# Fitting a minibinder around a loop methionine on a DUF3347 protein

A methionine on a loop marks this site on the target, a DUF3347 domain-containing protein. In the starting design, a helical minibinder of 66 residues, three aromatic side chains gather around it.

Target sequence: MKALLPLLCLSIFSLASCQSDESDNEATPSTYLKDSYSDDDIGQYMMLKDALVSNNLDVAKEAASMMQIHLDPEMAEDINHSLNVLISSPDMYVARKSFFLMTERYFEYLHHESPLDHEIYLQYCPMAFDNAGAMWLSEDKAILNPYFGDEMLTCGMTTEVLHSSGVSKE

Starting binder: MELTVKEEFKQEFSYFQKNLDKTGDPEEAEKKFIDFLYMKFKDNKEEIAELLKERKEAGELKYFKV

Backbone model:
């Protein structure tokens, strides 16, 4: 009447383990951040972008704070508003949305306010934000999308090139 | 982590479809997405056209014309 214990201990419990040893080791830590960035608004923008590519919210917030230090508060009011939202963001979604809005204003700012001494690429993905599309700026021709992390890392193409005298279209 | 053109297409198409019910202008979004595919994969336009034709025949593209 009391022989139930040994049977209950043996069986089914081990089968519920859904740990898979398949190929999930390929997750990339924060490898898309560079060793150094210029100590100016462009360099901090690129650190911010690369942090979002890397799913690194803490570095994104730090870069946004540093970018603000380099911007003229009067001329960059809309940029700084979006940076404030990013610095306060609770998650990657809010950070990426604020980054997109900031980037739109920053692109216009660069056209009007500062001659560039190197090429900057305007890049675009049509599927960001529920297929509304979004753009970003990069110093690299290679596409590393800041809006999706690993799921859509290479979604994008260059649409414009900015260099020292203004906008070049190809 | 190199994907084939077909694998990249499948990944991007799946994401495009996933958000269609939230898309403000589905016809314009589909047009932009198809234009983007042809521009991004400009060296593989024939393969992209075949993949799009398969999606159209499966009823997964509403506005694309062959």

That methionine is target M127, and the rings are binder Y15, F16 and F33. Substitutions are always in the binder, and any residue numbered above 66 belongs to the target. All structures and effects on binding here are computational judgments of a predicted interface, with nothing measured.

## Trial 1: Position 40

The first substitution is K to F at position 40, where the helix 2 lysine grazes target T154 and G156. The modelled interface deteriorates sharply, so the starting design remains the current lead. The variant cannot be placed reliably, perhaps because a rigid ring fits poorly against this loop's polar backbone.

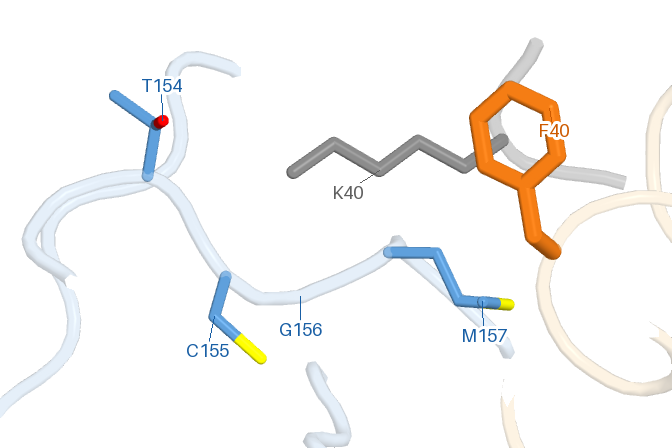
K to F at position 40, with the old side chain gray, the new one orange, and target T154, C155, G156 and M157 blue. The close-ups each come from a single predicted structure, whose polar contacts are dashed; some don't hold up in repeat predictions, and the text doesn't count them.

## Trial 2: Position 39

M to Q at position 39 replaces a helix 2 residue resting on target M157. This is a better predicted binder and becomes the current lead. Glutamine keeps the same contact, so the reason is unclear, though an amide may suit a partly exposed position.

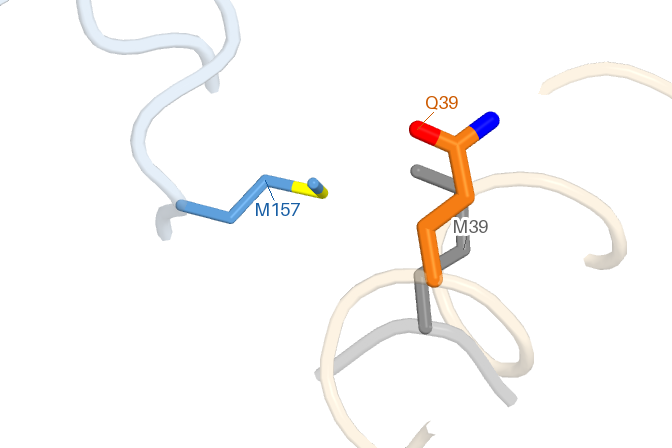
M to Q at position 39, beside target M157.

## Trial 3: Positions 11 and 32

Q to H at position 11 comes with K to R at position 32. Q11 lies against target M152, while K32 brushes Y124 and A132. The pair is predicted to bind more weakly and is dropped. H11 hydrogen-bonds to the backbone of E151, and R32 to that of N131 and A132. These bonds may not repay the lost M152 packing and the cost of shedding water, but neither substitution is tested alone.

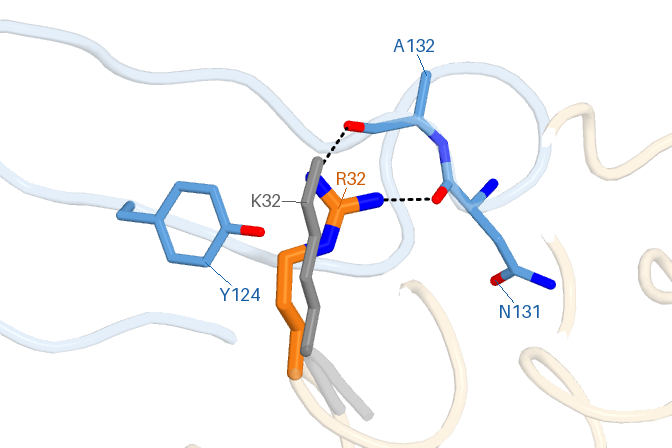
K to R at position 32, with target Y124, N131 and A132.

## Trial 4: Position 12

E to D at position 12 shortens a helix 1 side chain touching target M127. Predicted binding hardly moves, and the current lead stays. D12 still meets M127, binder N19 gains contact with D130, and binder K40 loses its hydrogen bond to the T154 backbone. Probably neither acid offers much to a nonpolar methionine.

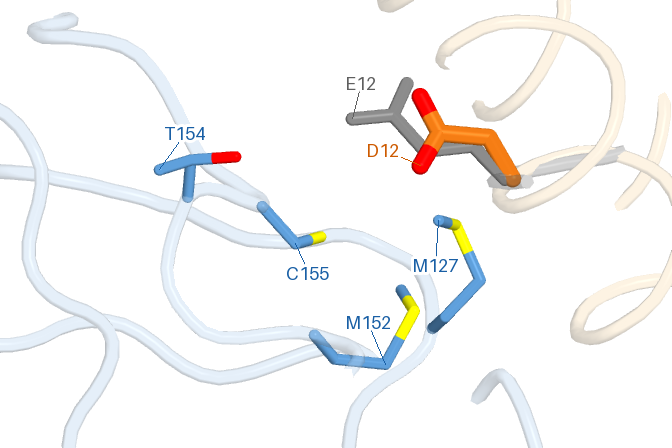
E to D at position 12, near target M127, M152, T154 and C155.

## Trial 5: Positions 12 and 14

Next come E to M at position 12 and S to N at position 14, both on helix 1. E12 touches target M127, whereas S14 has no consistent partner. The modelled interface improves, and both are carried forward. M12 reaches M127, M152 and C155, while N14 makes no lasting contact. A flexible hydrophobic chain among three sulfur-bearing residues is the likely explanation, although the pair is not separated.

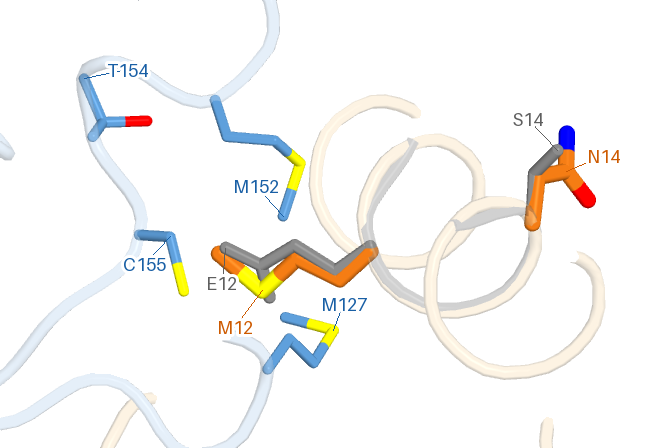
E to M at position 12 and S to N at position 14, with the old binder overlaid on the new pose near target M127, M152, T154 and C155.

## Trial 6: Position 36

F to D at position 36 removes a helix 2 ring that covers target P126, G156 and M157. The result is a far poorer predicted binder, and F36 stays. No dependable pose emerges. Aspartate probably leaves this largely nonpolar patch uncovered and brings a charge with no partner.

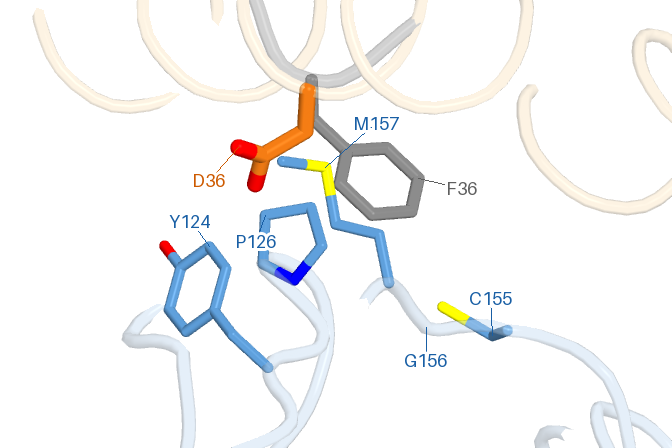
F to D at position 36, overlaid on the earlier pose near target P126, G156 and M157.

## Trial 7: Positions 15 and 22

This trial combines Y to R at position 15 with K to N at position 22. On helix 1, Y15 nestles against target M127, F148 and M152, and K22 meets D130. Predicted binding is much weaker, so both are discarded. The binder's placement becomes uncertain. Losing the ring's hydrophobic packing is a plausible cause, as is removing a positive charge beside D130.

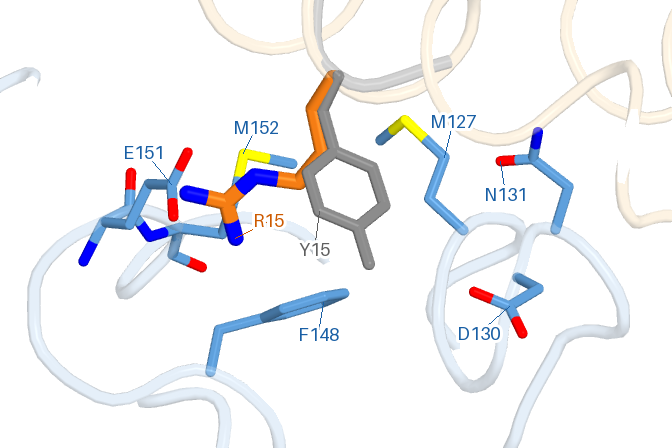
Y to R at position 15, overlaid on the earlier pose near target M127, F148 and M152.

## Trial 8: Position 47

E to L at position 47 alters a helix 3 residue with no stable target contact. The modelled interface is essentially unchanged, and the substitution is not kept. Leucine finds no partner either, which likely explains the indifference.

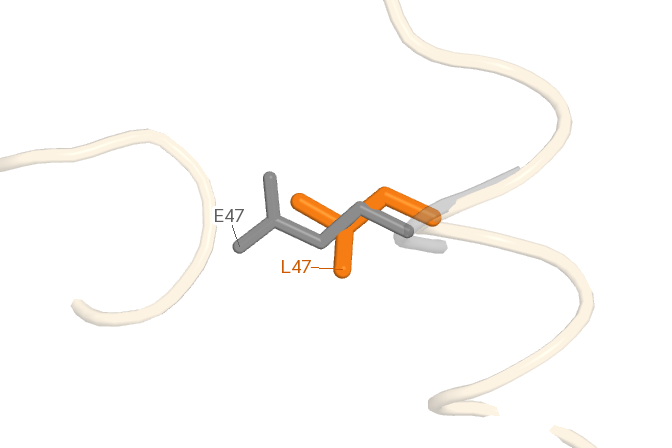
E to L at position 47, with no target residue close enough to draw.

## Trial 9: Position 18

With K to N at position 18, helix 1 gives up a lysine that skims target E151. Predicted binding holds level, leaving the current lead in place. N18 has no regular contact, and binder F36 picks up C155. The lysine's glancing approach to the acid seems to be worth little.

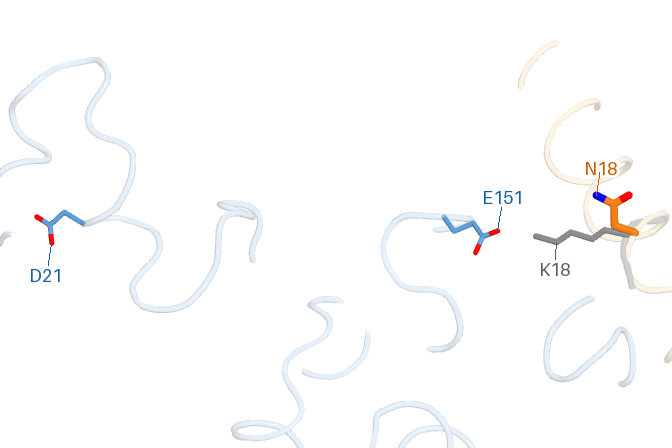
K to N at position 18, with target D21 and E151.

## Trial 10: Positions 8 and 16

E to A at position 8 is paired with F to L at position 16, both in helix 1. E8 hydrogen-bonds to target T154, while F16 touches M127 and N131 and bonds to N131 through its backbone. The variant is predicted to bind about as well and is not adopted. A8 loses T154, and L16 keeps only M127. Elsewhere, binder K32 gains a bond to the A132 backbone, as M12 stops packing against M127 and T23 against N131. Both original side chains appear replaceable, unless opposing effects cancel.

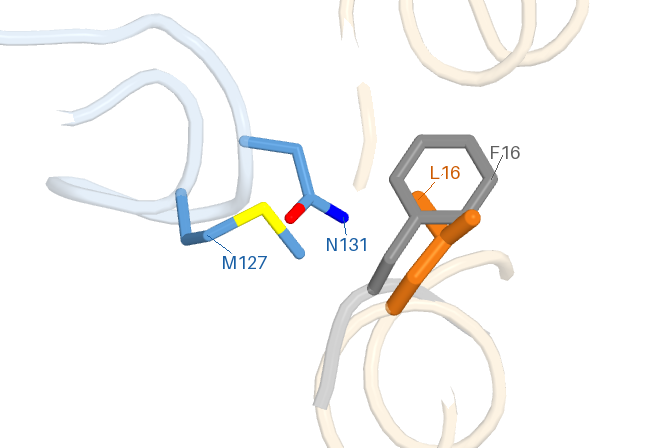
F to L at position 16, beside target M127 and N131.

## Trial 11: Position 36

F to Y at position 36 adds a hydroxyl to the ring lying over target P126, G156 and M157. The modelled interface deteriorates, and phenylalanine is retained. Tyrosine keeps those contacts and even hydrogen-bonds to the G156 backbone. Taken with the aspartate result, this suggests that burying a polar group here costs more than it returns.

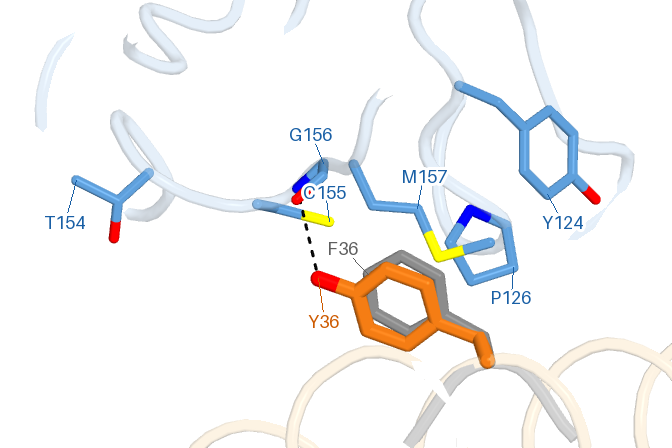
F to Y at position 36, near target P126, G156 and M157.

## Trial 12: Position 19

N to G at position 19 removes a helix 1 side chain in light contact with target D130 and N131. The design is predicted to bind more tightly and becomes the current lead. G19 itself still only grazes them. Binder T23 trades its N131 packing for a bond to the D130 backbone, K32 bonds to the A132 backbone, and F36 gains C155. Glycine usually costs helix stability, but here it may give the target loop room to settle.

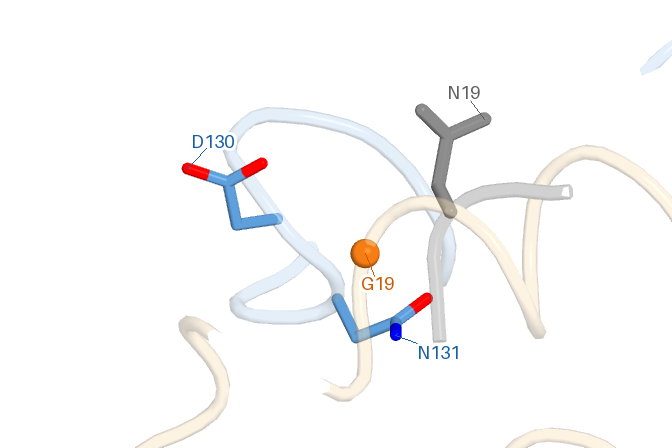
N to G at position 19, beside target D130 and N131.

## Trial 13: Position 1

M to Q at position 1 changes the binder's N-terminal residue, which has no persistent target contact. Predicted binding is much the same, so M1 stays. Glutamine is equally unengaged, as one might expect at a loose chain end.

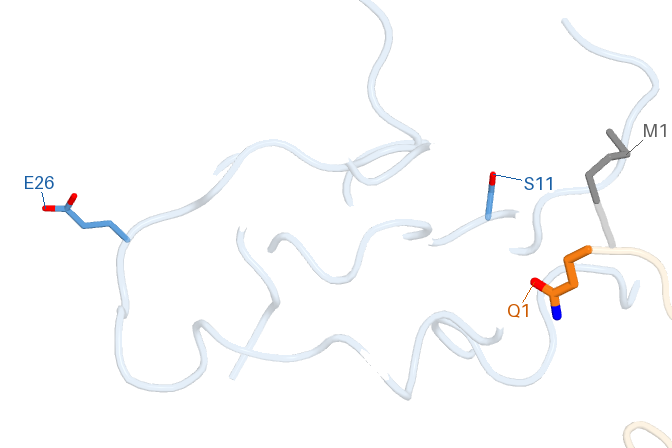
M to Q at position 1, with target S11 and E26.

## Trial 14: Position 29

A to S at position 29 adds a hydroxyl where helix 2 brushes target N131. The modelled interface comes out about even, and alanine remains. S29 still only brushes N131. Binder G19 gains a backbone bond to N131, while T23 and K32 lose their bonds to that loop, suggesting that no particular arrangement of these bonds is essential.

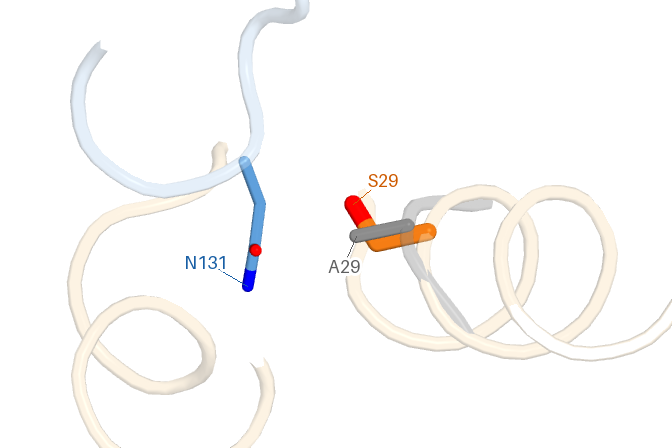
A to S at position 29, beside target N131.

## Trial 15: Positions 2 and 49

E to P at position 2, in the N-terminal loop, accompanies A to F at position 49, in helix 3. Neither original residue holds a target contact. The pair gives a better predicted binder, which becomes the current lead. The new residues also stay off the target. Binder Y15 gains packing with M127, while F16 loses its N131 packing and T23 its bond to the D130 backbone. The contacts do not explain the gain, though an effect on the binder's own fold is possible.

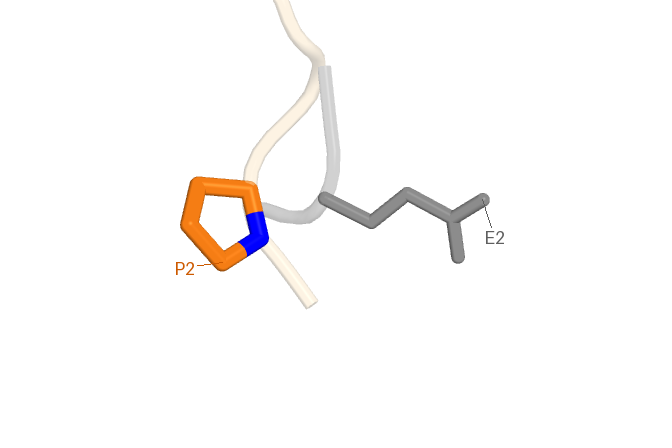
E to P at position 2, with no target residue near enough to show.

## Trial 16: Positions 8 and 20

Here helix 1 receives E to R at position 8 and L to E at position 20. E8 hydrogen-bonds to target T154, and L20 lightly touches N131. The modelled interface deteriorates greatly, and neither is kept. With no trustworthy pose, the cause stays open. Since alanine is tolerated at position 8 in trial 10, arginine's bulk or charge, or the new acid at position 20, seems likelier than the lost bond.

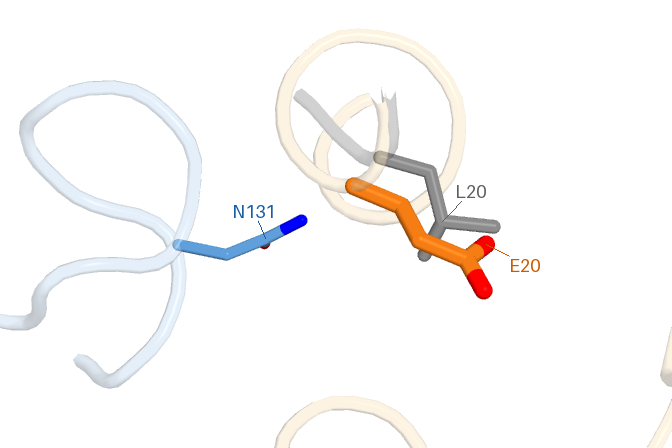
L to E at position 20, overlaid on the earlier pose beside target N131.

## What this target wants

The best design comes from trial 15 and is a far better predicted binder than the start. It carries P2, M12, N14, G19, Q39 and F49.

Final binder: MPLTVKEEFKQMFNYFQKGLDKTGDPEEAEKKFIDFLYQKFKDNKEEIFELLKERKEAGELKYFKV

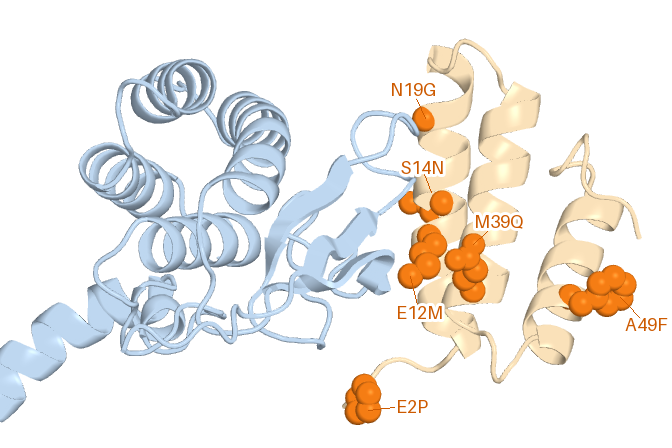
The final complex, with the target pale blue, the binder pale orange, and side chains that differ from the start as orange spheres.

The predictions favor hydrophobic cover for the target's methionines. Binder M12, Y15 and F33 surround M127, with the first two also reaching M152. Over P126, G156 and M157, phenylalanine is the preferred residue of those tried at position 36.

Around that core, they favor glycine at position 19 and glutamine at position 39. The best design also retains K22 beside target D130, and K40 bonded to the backbone of T154 and G156.

They disfavor polar groups at position 36 and phenylalanine at position 40, along with the pairs R15 with N22, R8 with E20, and H11 with R32. An extra modelled hydrogen bond is not enough to justify a substitution, since designs can gain one and still be predicted to bind more weakly.